The target was a ubiquitin-like domain-containing protein from Lachnospiraceae.

Target sequence: MENIIVTVTDEAGHFSYDIEVSTKLEMNKLLNDIVEALNGYNPELFLNALRYEVVCIRTNRIIGSGDTLEDAGIWNGDILVLKRKESTYE

Starting nanobody, numbered sequentially along the chain: EVQLQASGGGLVQAGGSLRLSCAASRSNISDYIMGWYRQAPGKQRELVASILDNDAKMYPDSVKGRFAISRDNAENTVYLQMNSLKPEDTAVYYCNTIDRLGRHFWGQGTQVTVSS

Modelled complex:
């Protein structure tokens, strides 16, 4: 099991947490658990995992929900930003 | 119905270490998000460590590199190793669990006091 430490923050910079996590964990599972913990810690946030995408600052790419951190090439020390999805309409 | 019992608090000099324990009963902790929170007098309770049901571990910047949460599923116990303690770490520390509905269940607090 290979663990890395990443920083997870919101786009506005209201929170920042270090996350020690296996690189084999899928992003959807990690995001769901982070959101659940944050909602419990600060219920005024009322985060919904389905409304967020996760962007790695170093790569400037969205991590796919079914990807592992290893699949997405995430390194120890990376900063992952929870960015609210915007509606797109065409 | 999970029941949580926290222990291990005490008085320690700055730079010292303490290890807190949170023994759970009536539920297996492997299925739950477990956490440690602290509350100093006059301040809001804050998360200091969480271990997720996938074993990811979550820490705020205030304890970065100093605290480590772990879980022993065989002993049904969660630990918080606190190193390089500072006077600002002085607080009552609480363990908790979060169920699948997002409900918190709390243990009793244990006092940690760090003298300069």
């Amino acid at each position: 099991m290979e663990n890395i430490i990443v920083t997870v923050t919101d786009e506005a910079g209201h929170f920042s947490y270090d996350i020690e996590v296996s690189t084999k964990l899928e992003m959807n599972k990690l995001l769901n658990d982070i959101v659940e913990a944050l909602n419990g810690y600060n219920p005024e946030l009322f985060l919904n995992a389905l409304r967020y995408e996760v962007v790695c600052i170093r790569t400037n790419r969205i991590i796919g929900s079914g990807d592992t951190l290893e699949d997405a090439g995430i390194w120890n020390g990376d900063i992952l930003v929870l960015k609210r999805k915007e509606s797109t309409y065409e | 119905e999970v029941q949580l019992q926290a222990s291990g608090g005490g008085l320690v000099q700055a730079g010292g270490s303490l290890r807190l324990s949170c023994a759970a009963s009536r539920s297996n902790i492997s299925d739950y998000i477990m956490g440690w929170y602290r509350q100093a007098p006059g301040k809001q309770r804050e998360l200091v460590a969480s271990i997720l049901d996938n074993d990811a571990k979550m820490y705020p910047d205030s304890v970065k590199g100093r605290f480590a949460i772990s879980r022993d599923n065989a002993e049904n116990t969660v630990y918080l190793q606190m190193n390089s303690l500072k006077p600002e770490d002085t607080a009552v520390y609480y363990c908790n669990t979060i169920d699948r509905l997002g409900r918190h269940f709390w243990g009793q607090g244990t006092q940690v006091t760090v003298s300069s």

All structures and effects on binding here came from computer predictions of the interface, not from measurements.

The first candidate changed the nanobody's Asp53 to Asn in CDR2 and Gly102 to Lys in CDR3. Asp53 had formed a salt bridge with target Lys29 but sat close to the like-charged Asp33, while Gly102 only grazed Glu36. Predicted affinity increased, and this became the working design. Asn53 hydrogen-bonded to target Asp33 through both backbone and side chain, and Lys102 rested against Glu36. Removing a repulsion and adding positive charge near an acidic helix could each have helped, despite the loss of salt bridges to target Lys29 and Glu20.

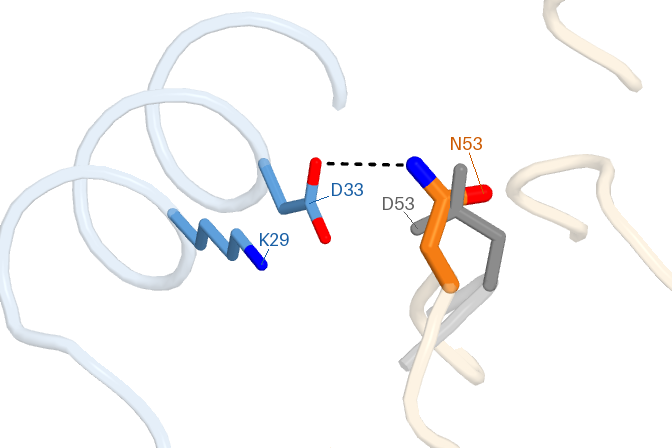
Asp53 to Asn near target Lys29 and Asp33, with the old side chain gray, the new one orange and target residues blue. Here and below, any dashes link polar atoms that lie close in one sampled model; some don't hold up in repeat predictions, and the text doesn't count them.

Next came Ser50 to Asp and Lys57 to Val, both in CDR2. Ser50 had brushed target Ala37, and Lys57 had lain against Glu20, sharing a backbone hydrogen bond with it. This was a far poorer predicted binder. No reliable complex emerged, so the cause was unclear, though another acid facing an acidic target was one suspect.

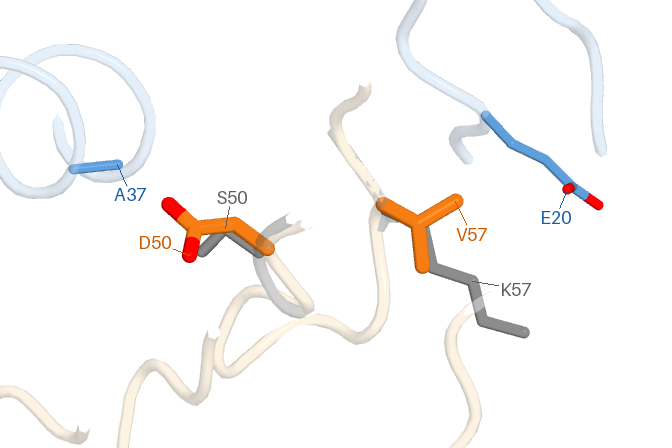
Lys57 to Val and Ser50 to Asp, with target Glu20 and Ala37.

Tyr59 to Trp altered a CDR2 residue whose backbone hydrogen-bonded to the backbone of target Asp18. The mutation was expected to enhance affinity and was carried forward. Trp59 kept that bond and added side-chain contacts with target Ile5, Asp18 and Glu20. The larger ring probably covered strand surface that tyrosine had left exposed.

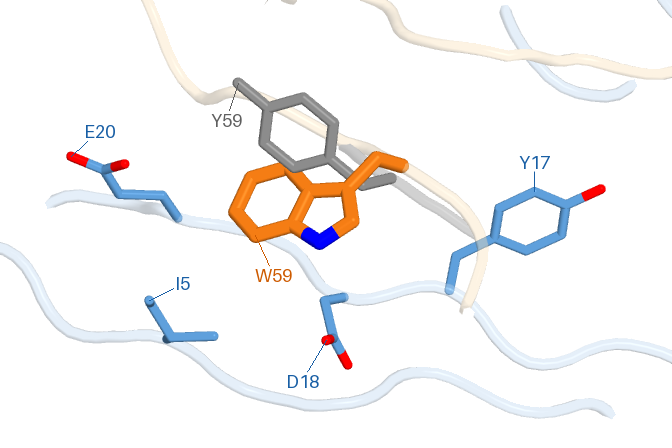
Tyr59 to Trp beside target Ile5, Tyr17, Asp18 and Glu20.

The following candidate combined Ala56 to Tyr, Lys57 to Tyr and, in CDR3, Ile98 to Thr. The old residues had contacted target Val21, the Glu20 backbone and Glu36, respectively. Predicted affinity decreased sharply. The model could not place the nanobody with confidence. Adjacent bulky rings may have crowded the target's strand, but no single mutation could be blamed.

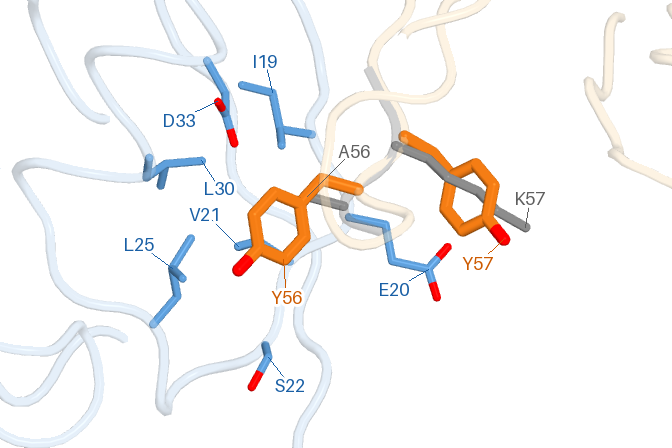
Ala56 to Tyr and Lys57 to Tyr, with target residues including Glu20, Val21 and Leu25.

In CDR1, Ile33 to Phe replaced a side chain that leaned on the target's Asp33. The result was a poorer predicted binder. Phe33 contacted target Ala37 instead, and the nanobody's Asn53 lost its backbone hydrogen bond to Asp33, although Asn54 gained a bond to that residue. The ring seemed to disturb the fit against the helix.

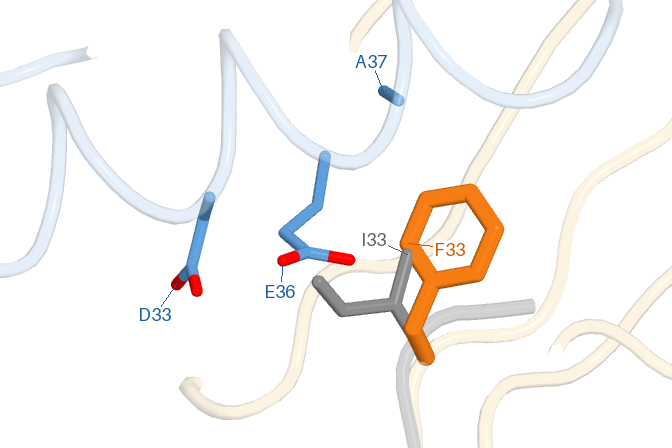
Ile33 to Phe near target Asp33, Glu36 and Ala37.

Ile33 to Asn was then paired with Ala56 to Arg, at positions that had touched target Asp33 and Val21. The pair was expected to reduce affinity. Asn33 hydrogen-bonded to target Glu36, and Arg56 reached Val21 and Leu25 and formed a salt bridge with Asp33. However, the nanobody's Asn53 lost its backbone bond and Asn54 left Leu25, so the new polar contacts may have come at the expense of existing ones.

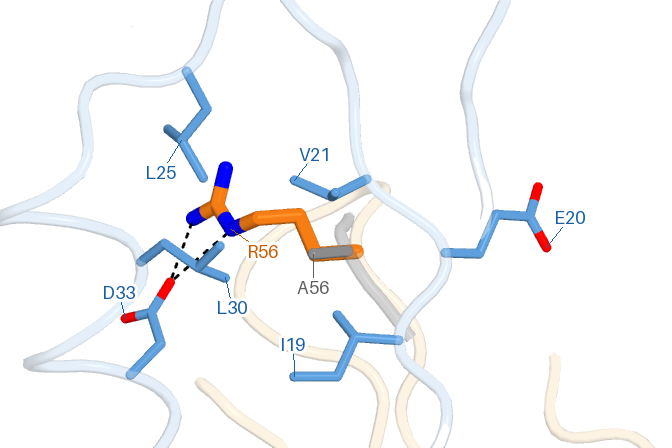
Ala56 to Arg among target residues including Val21, Leu25 and Asp33.

Another candidate joined Ile33 to Asn with Asn53 to Leu. Both old residues had contacted target Asp33, with Asn53 supplying hydrogen bonds. Predicted affinity fell by a large margin. Asn33 hydrogen-bonded to Asp33, but Leu53 made no lasting contact with the target. Leucine's side chain cannot donate a hydrogen bond to a carboxylate, which plausibly explained part of the loss.

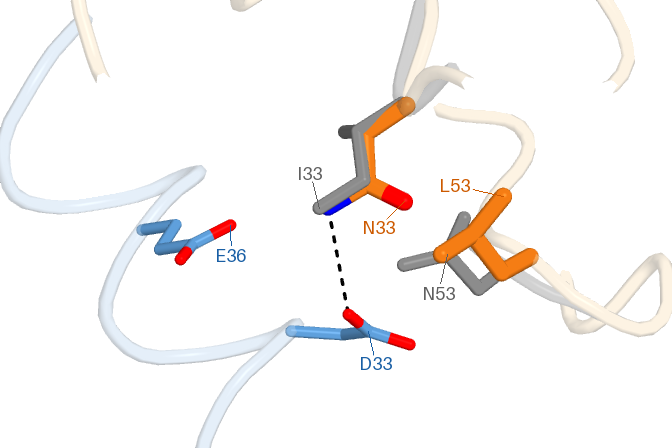
Ile33 to Asn and Asn53 to Leu, with target Asp33 and Glu36.

Leu52 to Met, Asn54 to Gly and Lys57 to His were tested together in CDR2, where the old residues had met target Asp33, Leu25 and the Glu20 backbone. This was a much poorer predicted binder. With no trustworthy binding arrangement, there were no contacts to explain it, although glycine might have loosened the loop.

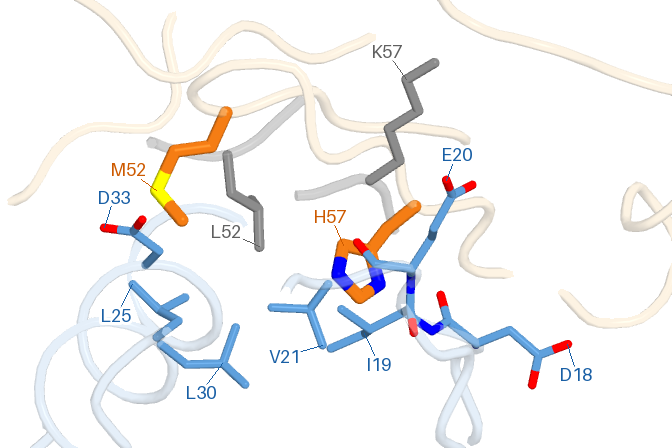
Leu52 to Met and Lys57 to His, laid onto the earlier design's pose, with target residues including Glu20 and Asp33.

Ile98 to Glu changed a CDR3 residue that rested on target Glu36. Predicted affinity decreased. Glu98 put its negative charge beside that of Glu36, and the framework's Tyr37 and Trp106 lost contact with target Gly40. Charge repulsion was the likely cause.

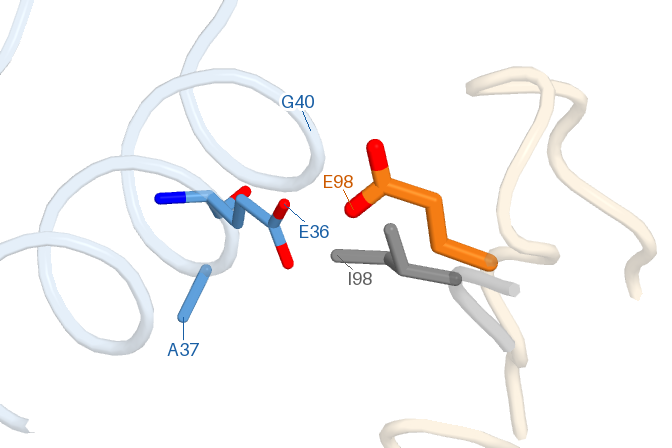
Ile98 to Glu near target Glu36, Ala37 and Gly40.

The next candidate carried Leu52 to Met, Asn53 to His and Lys57 to Leu. Leu52 and Asn53 had engaged target Asp33, and Lys57 had held the backbone bond to Glu20. It was a better predicted binder, and all three mutations entered the working design. Met52 reached target Ile34 as well as Asp33, His53 preserved the hydrogen bonds to Asp33, and Leu57 lay against Glu20 while keeping the backbone bond. Extra packing with intact hydrogen bonds probably accounted for the gain, though the credit could not be divided. It also showed that Met52, part of an earlier losing combination, was tolerated.

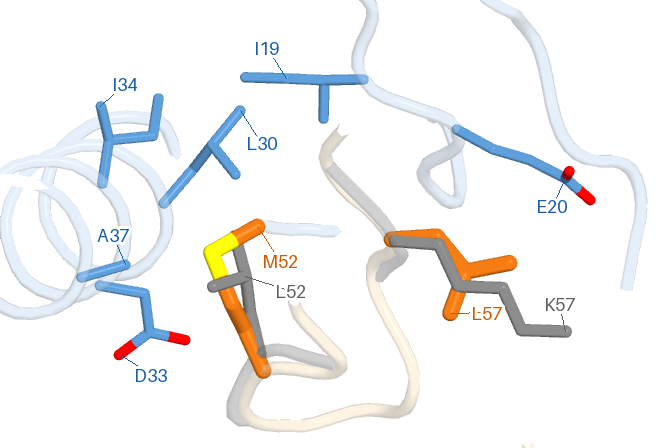
Leu52 to Met and Lys57 to Leu, with target residues including Glu20, Asp33 and Ile34.

Met58 to Val shortened a CDR2 side chain nestled among target Tyr17, Ile19, Ile34 and Leu38. This was expected to reduce affinity. Val58 kept only Tyr17 and Ile19, and the nanobody's Met52 also lost Ile34. Valine was apparently too short to span the hydrophobic groove between strand and helix.

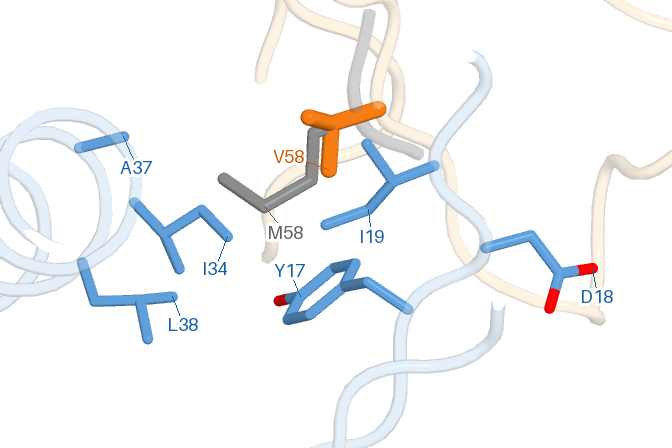
Met58 to Val, with target residues including Tyr17, Ile19, Ile34 and Leu38.

Then came the nanobody's Met34 to Val, Met52 to Leu and Lys102 to Arg. Met34, in CDR1, had no persistent target contact, while Met52 touched target Asp33 and Ile34 and Lys102 touched Glu36. Predicted affinity was essentially unchanged, and the working design stayed as it was. Val34 remained off the interface, Leu52 gave up Ile34, Arg102 stayed on Glu36, and framework Arg45 picked up target Tyr41. These conservative swaps were either individually mild or offset one another.

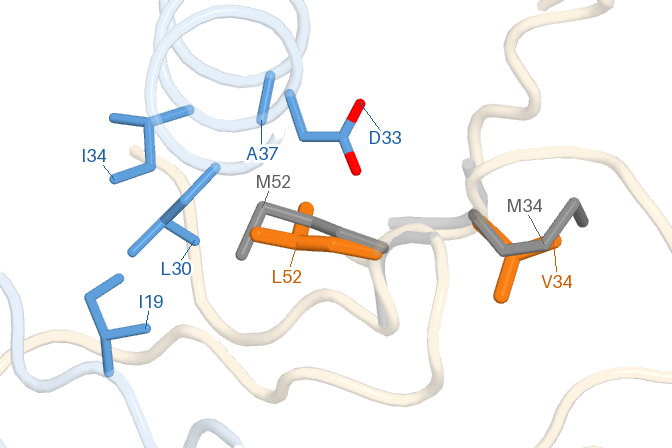
Met52 to Leu and Met34 to Val, with target residues including Asp33 and Ile34.

Ser50 to Lys lengthened a residue that had only skimmed target Ala37. The candidate was a poorer predicted binder. Lys50 pressed against Ala37 without forming a salt bridge. The nanobody's Tyr37 lost its hydrogen bond to the Ala37 backbone, Met52 lost target Ile34, and Ile33 shifted from target Asp33 to Glu36. A long, charged side chain here seemed to push its neighbors out of position.

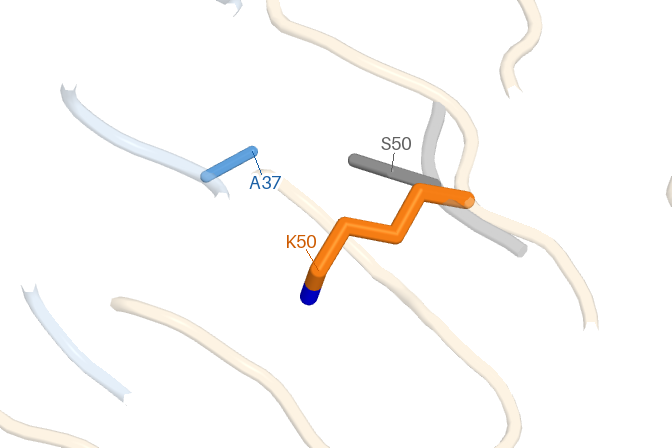
Ser50 to Lys beside target Ala37.

Ile33 to Val, Met58 to Ile and Trp59 to Tyr were made together. Ile33 had contacted target Asp33, Met58 the hydrophobic groove, and Trp59 the strand residues Ile5, Asp18 and Glu20. Predicted affinity dropped steeply. Val33 hardly reached Asp33, Ile58 lost Leu38, and Tyr59 kept only the backbone bond to Asp18. The nanobody's His53 also lost part of its hold on Asp33. Reduced reach at all three positions probably added up.

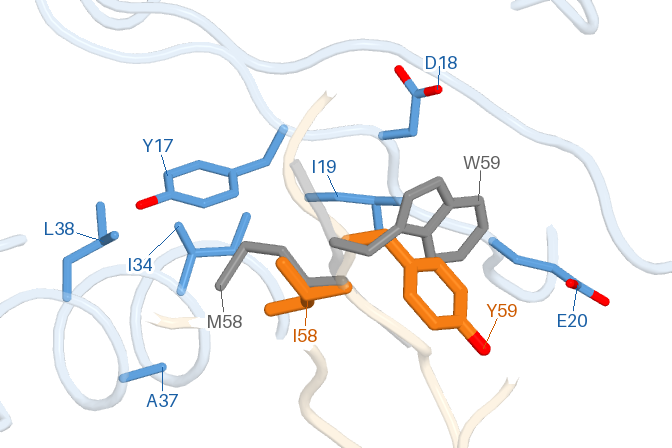
Met58 to Ile and Trp59 to Tyr, with target residues including Asp18, Glu20 and Leu38.

Ala56 to Gln enlarged the small residue facing target Val21. The mutation was expected to reduce affinity. Gln56 touched Val21 and Leu25 and hydrogen-bonded to the backbone of target Ser22, but the nanobody's Asn54 lost Leu25, as it had alongside Arg56. The contacts did not fully explain the decline, though space here may have been tight.

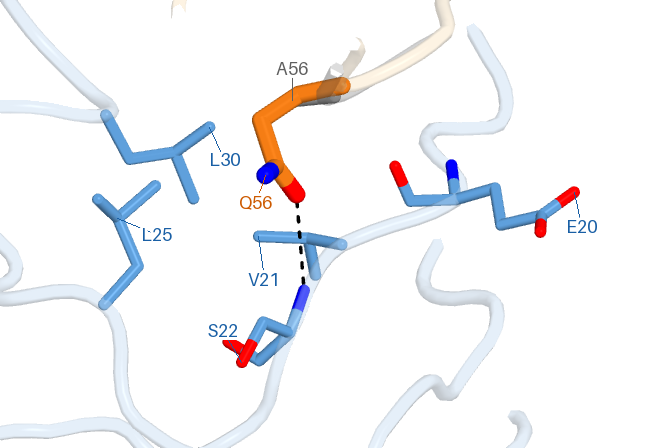
Ala56 to Gln, with target residues including Val21, Ser22 and Leu25.

Another candidate paired Met58 to Ile with Trp59 to Leu, replacing the residues that filled the target's groove and covered its Ile5, Asp18 and Glu20. It was a far poorer predicted binder. The model found no dependable pose, perhaps because adjacent anchors had been weakened at once.

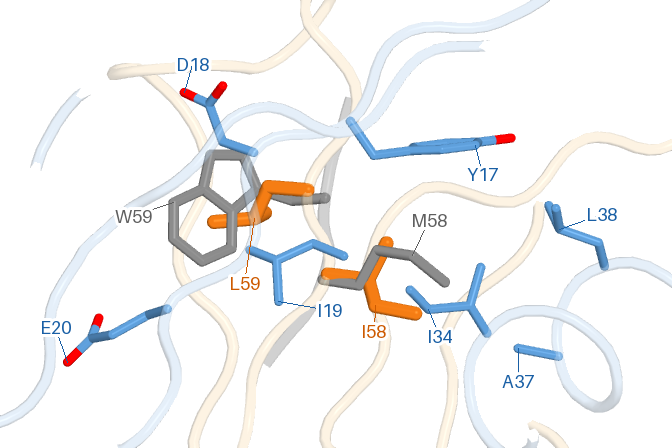
Met58 to Ile and Trp59 to Leu, with target residues including Tyr17, Asp18, Ile19 and Leu38.

Ile33 to Asn was also tried alone, again replacing the side chain that lay on target Asp33. Predicted affinity decreased. Asn33 hydrogen-bonded to Asp33, but the nanobody's His53 lost its hydrogen bonds to that residue, and Met52 lost target Ile34. Isoleucine's shape appeared to support the surrounding contacts better than a polar side chain did.

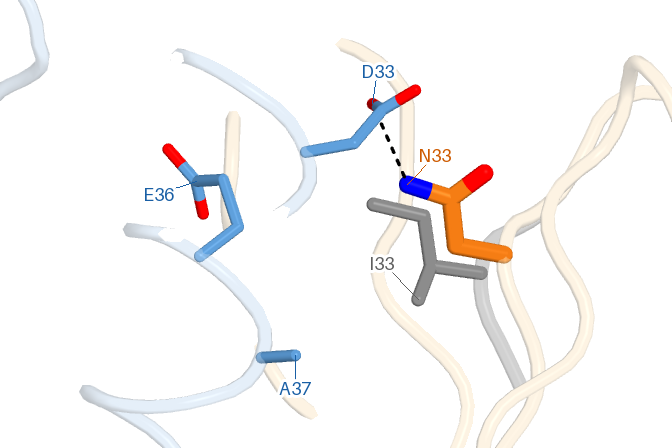
Ile33 to Asn near target Asp33, Glu36 and Ala37.

Ala56 to Val was combined with Trp59 to Phe. Ala56 had touched target Val21, and Trp59 had covered Ile5, Asp18 and Glu20. This candidate was a poorer predicted binder. Val56 added a contact with target Leu30, but Phe59 retained only the backbone bond, and the nanobody's Met58 lost Leu38. Like tyrosine, phenylalanine seemed too small to replace tryptophan, although Val56 may have contributed.

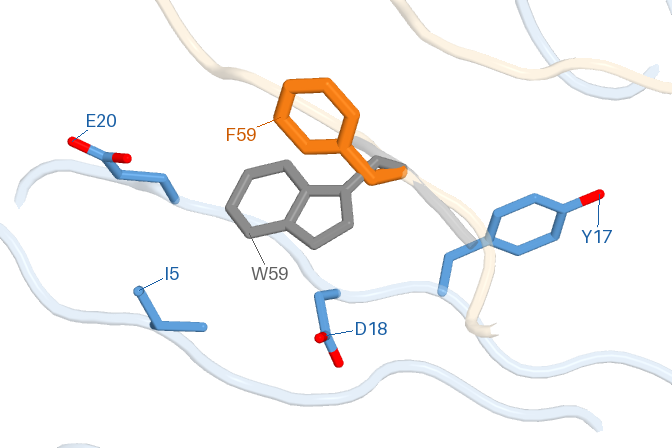
Trp59 to Phe beside target Ile5, Tyr17, Asp18 and Glu20.

The best design overall carried Leu52 to Met, Asp53 to His, Lys57 to Leu, Tyr59 to Trp and Gly102 to Lys. It was a far better predicted binder than the starting nanobody, with a confidently modelled interface.

Final sequence: EVQLQASGGGLVQAGGSLRLSCAASRSNISDYIMGWYRQAPGKQRELVASIMHNDALMWPDSVKGRFAISRDNAENTVYLQMNSLKPEDTAVYYCNTIDRLKRHFWGQGTQVTVSS

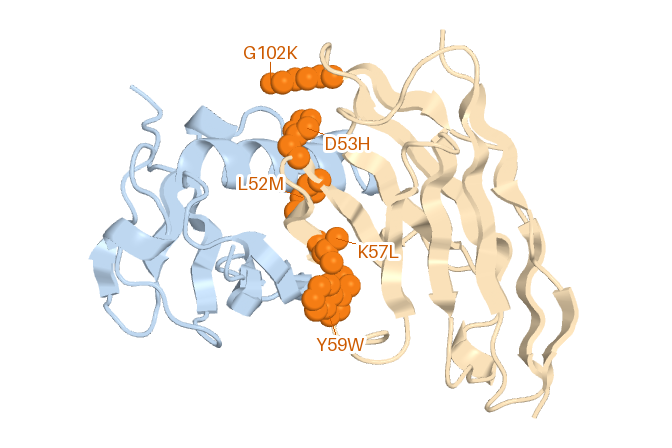
The whole final complex, with the target pale blue, the nanobody pale orange and side chains that differ from the start as orange spheres.

For this target, the predictions favored a CDR2 that paired with the strand at Asp18 and Glu20 through the backbones of nanobody residues 59 and 57. Position 59 did best with tryptophan's broad ring, and position 58 with a long, flexible methionine reaching target Tyr17, Ile19, Ile34 and Leu38. Leucine suited position 57, and either methionine or leucine appeared acceptable at 52. Against the helix, the predictions favored a hydrogen-bond donor such as histidine or asparagine at 53, isoleucine at 33 and 98, and lysine or arginine at 102, near target Glu36.

They disfavored acidic side chains near the target's Asp33 and Glu36, smaller replacements at nanobody positions 58 and 59, and anything tried in place of the small Ser50 and Ala56. A new hydrogen bond or salt bridge did not improve predicted binding when it came with the loss of neighboring packing and the backbone bond from position 53.